Engineer: The target is enterobactin synthase component D from Pseudoduganella namucuonensis: MDDSLASNIADTIIDQHERQLLAGPWRFSQGLSLVFSAKESFFKAAFPLVKRYFDFDGVRMVDIDYAAKRFSLRVAEPLAPELPRGRILTGSFQYDEKSVFTVLAQRPSLS

The starting nanobody, numbered sequentially, is: EVQLVESGGGLVQAGGSLRLSCVASGITNAFYFAAWYRQPPGNERDWVATIMFSSAYYADSVKGRFTVSRDNAKNTLYLQMNSLEPEDTATYYCWDKKFKIWGQGTLVTVSS

Structure prediction before any mutation:
């Protein structure tokens, strides 16, 4: 994702609070890619339970630990009995010069 | 002004195929986060497919038969519909998350 595209579509991926989390050591486009990848990992894991469209507004990044390569997401709306508003899911990330990869530490179906 | 215009609807026999198009005008970088919905006659609007940047997701009823895609150069969202069934009869709408706008709809009628 190049810097021009990242700036143009950022508001569809992150809110103002999440944008503040990206004021760290990474370029904005790398940080945006991390948040997108984490939310997509969440969507893929959650979709079998929810079985309807929900967008990135359904979950928010609330913490990034760059040293430990971990992140935390908070469920922003009640999506399923297993995914009540406020549930925290954690995950890890890896990266190379052009990509960021994320994995959730918990399956949404587990309480 | 930002507009989405669907096309490609029509009458088709069961088992046939159609490709719907949704063209965005007045903007660039549309359809990175976009969806297709459909409204069967006398029913509520149902989710069909979503594109999230490079990934696509489908309702169970259309999975394996429908494919959503985006052409950035043409600022167009597509829905390829194969193996159509009478239950697919509906008005199909595109939606773009960035601009939070809907198209006008295109009617698809699948005859048995």
């Amino acid at each position: 994702m190049d810097d021009s595209l990242a700036s143009n579509i950022a508001d569809t991926i992150i809110d103002q609070h999440e944008r503040q989390l990206l004021a760290g050591p990474w370029r904005f486009s790398q940080g945006l890619s991390l948040v997108f990848s984490a939310k997509e990992s969440f969507f893929k894991a959650a979709f079998p339970l929810v079985k309807r469209y929900f967008d990135f507004d359904g979950v928010r990044m609330v913490d990034i630990d760059y040293a430990a390569k971990r992140f935390s997401l908070r469920v922003a709306e009640p999506l399923a009995p297993e995914l009540p508003r406020g549930r925290i899911l954690t995950g890890s990330f890896q990266y190379d010069e052009k990509s960021v990869f994320t994995v959730l530490a918990q399956r949404p179906s587990l309480s | 002004e930002v507009q989405l215009v669907e096309s490609g609807g029509g009458l088709v026999q069961a088992g046939g195929s159609l490709r719907l198009s949704c063209v965005a005008s007045g903007i660039t970088n549309a359809f990175y986060f976009a969806a297709w919905y459909r409204q069967p006659p006398g029913n509520e609007r149902d989710w069909v497919a979503t594109i999230m940047f490079s990934s696509a997701y489908y309702a169970d009823s259309v999975k394996g038969r429908f494919t959503v895609s985006r052409d950035n150069a043409k600022n167009t969202l597509y829905l390829q519909m194969n193996s159509l069934e009478p239950e697919d009869t509906a008005t199909y709408y595109c939606w773009d998350k960035k601009f939070k706008i809907w198209g006008q709809g295109t009617l698809v009628t699948v005859s048995s």

Analyst: All structures and binding effects here are computed estimates, untested by experiment.

Engineer: The first candidate is Y32N, in the binder's CDR1, where the tyrosine rests against target L5. What happens?

Analyst: The predicted effect is negative, and the complex cannot be modeled reliably. Asparagine, smaller and more polar, probably covers the leucine poorly.

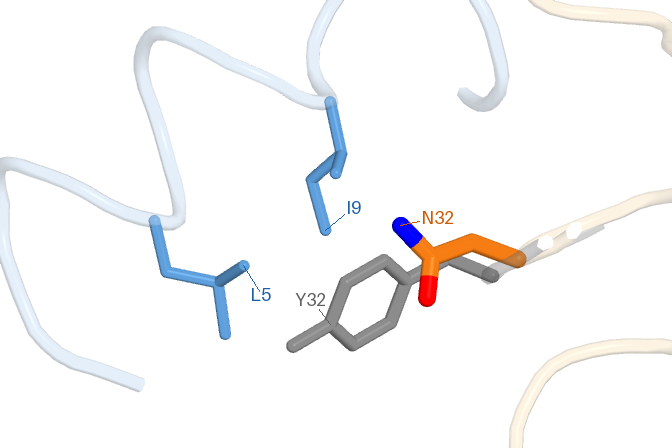
Y32N near target L5 and I9, with the old side chain gray, the new one orange and target residues blue. Dashes in these pictures mark polar contacts in a single prediction; the text counts only contacts that most of the models share.

Engineer: What about K97H in CDR3? The lysine touches target T12 and forms salt bridges with D55 and D57.

Analyst: Computed binding stays about level. Histidine instead contacts and hydrogen-bonds to target Y53, which may offset the lost bridges. The parent sequence keeps lysine.

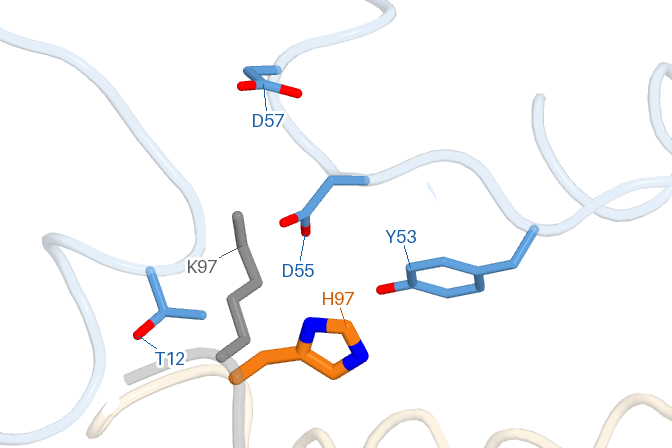
K97H with target T12, Y53, D55 and D57.

Engineer: In CDR2, T50 lies against target Y53. How does T50R fare?

Analyst: Predicted affinity hardly moves. Arginine keeps that contact, reaches target F43 and hydrogen-bonds to the F54 backbone, but the extra contacts bring no clear gain, so threonine stays.

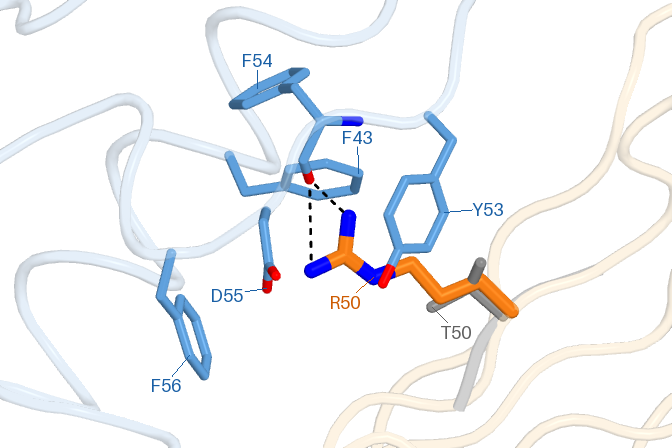
T50R with target F43, Y53 and F54.

Engineer: Binder Y57, in CDR2, hydrogen-bonds to target E40 and leans on F43 and K44. And with Y57M?

Analyst: The predicted effect is neutral, and the change is not kept. Methionine trades those contacts for target F47, so nonpolar contact may compensate.

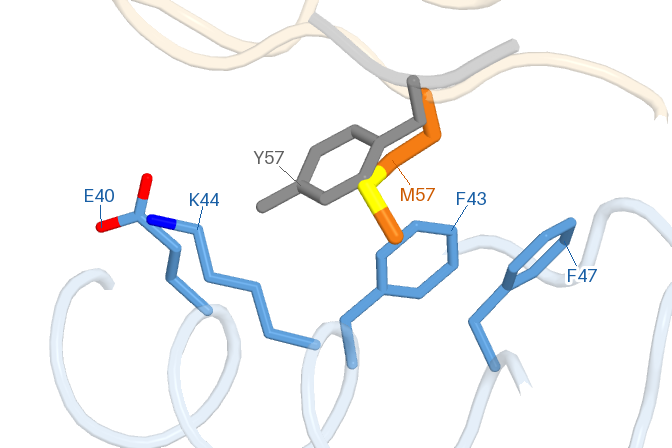
Y57M with target E40, F43, K44 and F47.

Engineer: Suppose Y57E and K97Y come together, replacing the tyrosine at target E40 and the lysine bridging D55 and D57.

Analyst: That candidate is predicted to bind far more weakly, with no dependable placement. Glutamate may repel target E40 while tyrosine forfeits the salt bridges, but their shares cannot be separated.

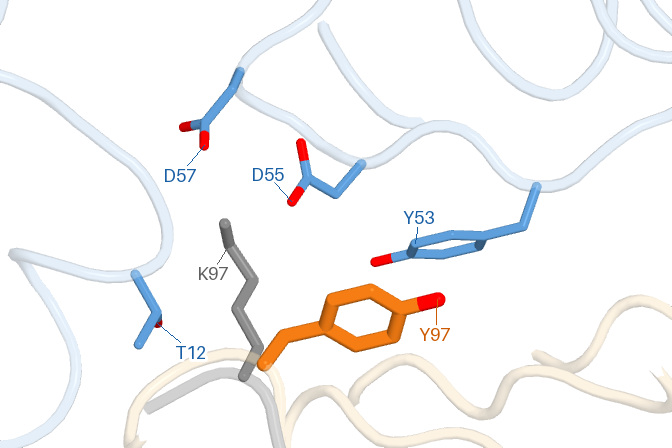
K97Y laid onto the parent's pose, with target T12, Y53, D55 and D57.

Engineer: Next are M52F and F53D in CDR2. The methionine touches target F43, Y53 and F56; the phenylalanine touches L5, I9 and F36.

Analyst: Computed binding goes down, and the pose is uncertain. Aspartate would put charge on a hydrophobic patch, and a rigid ring may not fit where methionine does. Either could be responsible.

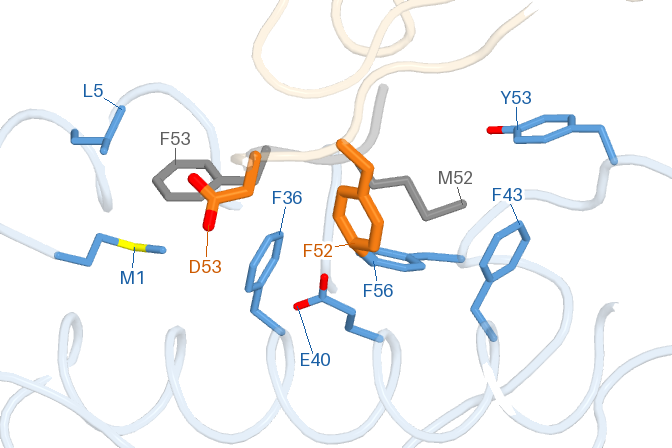
M52F and F53D with target L5, F36, F43, Y53 and F56.

Engineer: What does N29S do in CDR1, where asparagine contacts target L5?

Analyst: It leaves predicted affinity essentially unchanged. Serine only grazes target N8, suggesting the original contact matters little. The parent sequence stands.

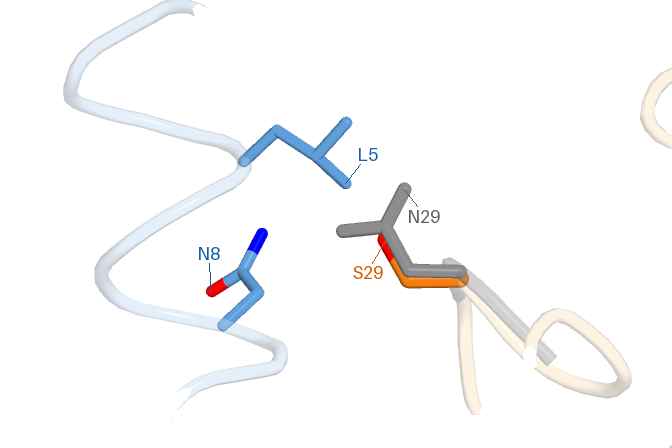
N29S with target L5 and N8.

Engineer: Now take F33Y with Y57F. Binder F33, in CDR1, sits among target T12, I13, F36 and F56, and Y57 offers its hydroxyl to E40.

Analyst: The pair is computed to be unfavorable, and no trustworthy pose emerges. A hydroxyl added in mostly nonpolar surroundings, or one removed beside E40, could explain it.

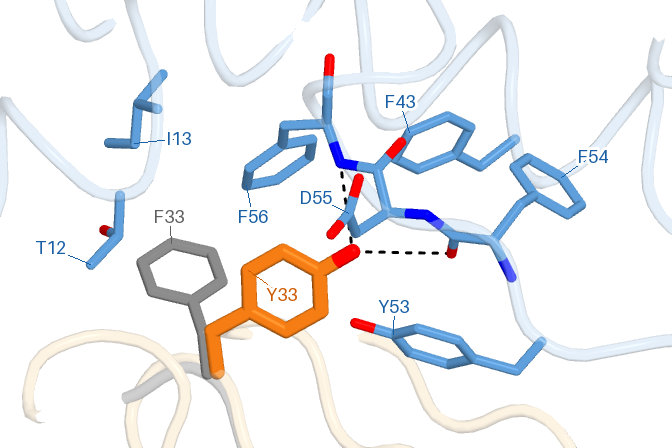
F33Y with target T12, I13 and F56.

Engineer: How about M52R, replacing the methionine against target F43, Y53 and F56?

Analyst: Predicted affinity increases, and this becomes the parent sequence. Arginine keeps those contacts, forms a salt bridge with target E40, and hydrogen-bonds to Y53 and the F54 backbone. Its long stem and charged tip seem to suit aromatic rings bordered by an acid, although binder S55 loses its hydrogen bond to E40.

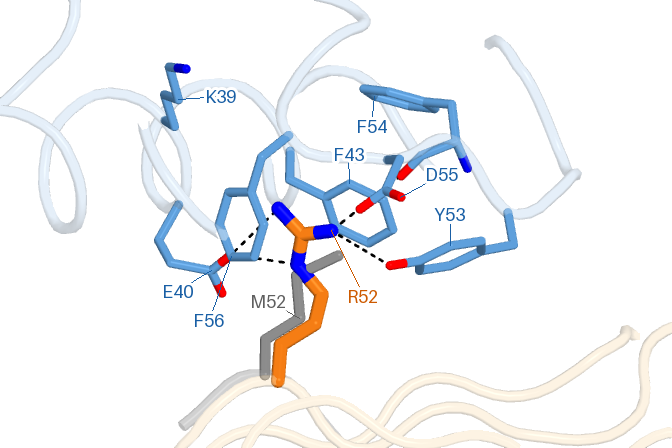
M52R with target E40, F43, Y53, F54 and F56.

Engineer: Then R52K with Y57L? That alters the new arginine and the tyrosine, both bonded to target E40.

Analyst: Computed binding goes down sharply, leaving no reliable model of the complex. Lysine keeps the charge but probably cannot reproduce arginine's hydrogen bonds, and leucine's side chain makes none. Neither change is isolated here.

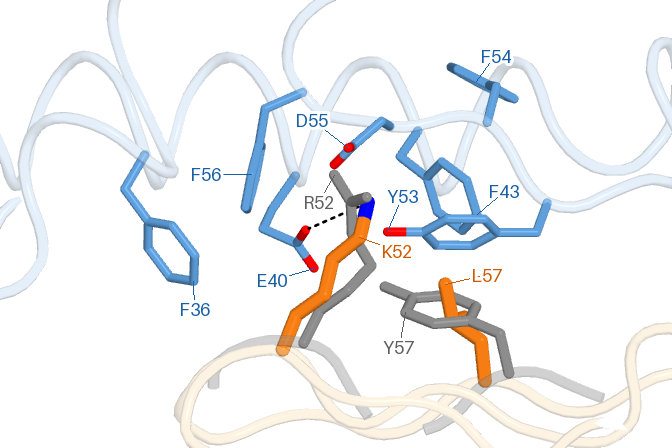
R52K and Y57L with target E40, F43, Y53, F54 and F56.

Engineer: Binder S55, in CDR2, now just brushes target E40 and K44. What comes of S55D?

Analyst: The predicted effect is negligible, so serine remains. Aspartate pairs with K44 but sits near the like-charged E40, and the two may cancel.

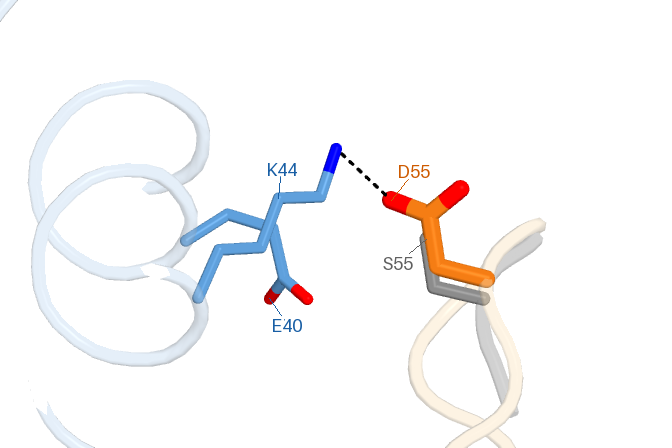
S55D with target E40 and K44.

Engineer: And N29K, with the asparagine now only skimming target N8?

Analyst: It is predicted to bind about as tightly as the parent sequence, which stays. Lysine hydrogen-bonds to target S4, apparently too peripheral a contact to matter.

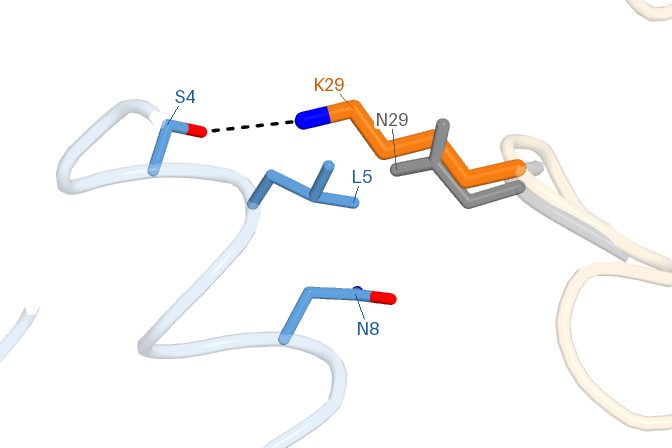
N29K with target S4, L5 and N8.

Engineer: Consider F53L with S55N. The phenylalanine covers target L5, I9 and F36, while the serine scarcely reaches E40 and K44.

Analyst: This candidate is predicted to bind more tightly, and both changes carry forward. Leucine retains I9 and F36, and asparagine hydrogen-bonds to E40. A neutral donor plausibly suits that acid, though the credit belongs to the pair.

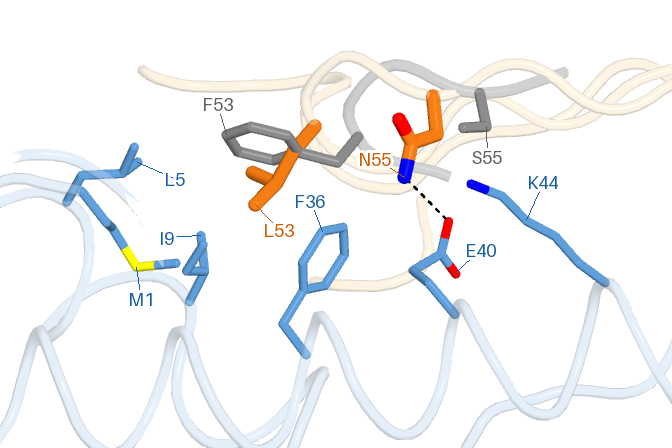
F53L and S55N with target L5, I9, F36, E40 and K44.

Engineer: What about Y57G, where the tyrosine now lies against target E40, F43 and K44 and still hydrogen-bonds to E40?

Analyst: The predicted effect is strongly negative. Glycine makes no lasting contact, and binder R52 loses its hydrogen bond to target Y53. Since methionine is tolerated in the starting design, lost bulk may matter more than the lost hydroxyl.

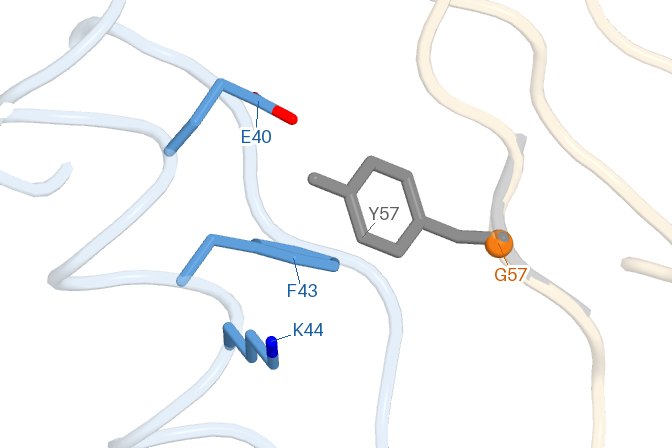
Y57G with target E40, F43 and K44.

Engineer: In CDR3, F99 has no persistent contact with the target. How does F99N do?

Analyst: The change is computed to be favorable and joins the parent sequence. Asparagine has no persistent contact either, so the contacts do not explain the gain.

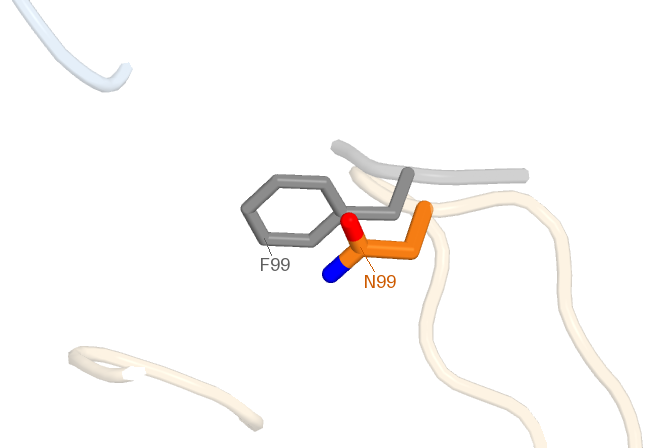
F99N, with no target residue close enough to draw.

Engineer: And Y57R, replacing the tyrosine that meets target E40, F43 and K44?

Analyst: Predicted affinity decreases, so tyrosine stays. Arginine forms a salt bridge with E40 and touches F43, but loses K44. Another positive charge may be unwelcome near target K44 and binder R52, which already pairs with E40.

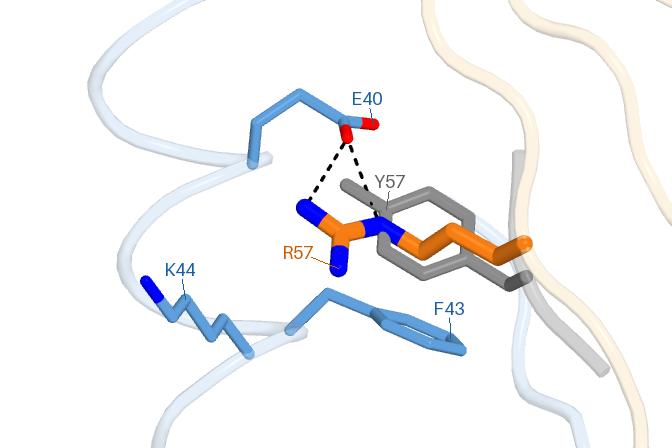
Y57R with target E40, F43 and K44.

Engineer: Which design is best overall?

Analyst: The one carrying M52R, F53L, S55N and F99N, predicted to bind far more tightly than the start, with a confidently modeled interface: EVQLVESGGGLVQAGGSLRLSCVASGITNAFYFAAWYRQPPGNERDWVATIRLSNAYYADSVKGRFTVSRDNAKNTLYLQMNSLEPEDTATYYCWDKKNKIWGQGTLVTVSS

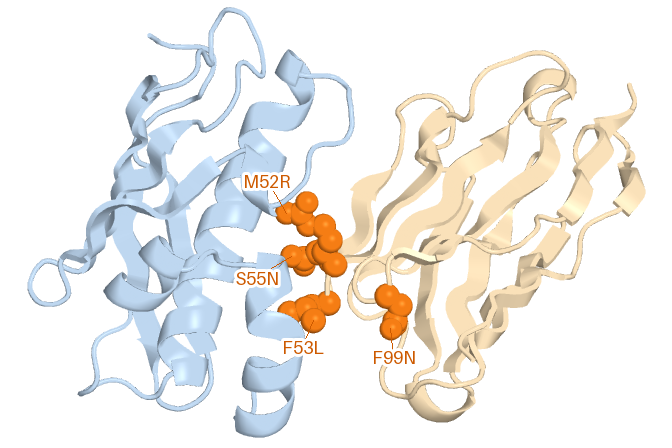
The final complex, target pale blue and binder pale orange, with side chains that differ from the start as orange spheres.

Engineer: So what does this target want from a binder?

Analyst: The predictions favor nonpolar cover for its helical face: binder Y32 on target L5, F33 against I9, T12, I13 and F56, and L53 on I9 and F36. Binder W47 and T50 rest against target Y53.

Around target E40, they favor arginine at binder position 52, a neutral hydrogen-bond donor at 55 and a bulky, uncharged residue such as tyrosine at 57. Binder K97 pairs with target D55, though histidine is tolerated, and K98 hydrogen-bonds to N8. Position 29 is permissive, and asparagine is favored over phenylalanine at 99 for unclear reasons.

The predictions argue against asparagine at binder position 32 and glycine or arginine at 57. Acids at 53 or 57, tyrosine at 33 and lysine at 52 are suspect too, but appear only in paired changes.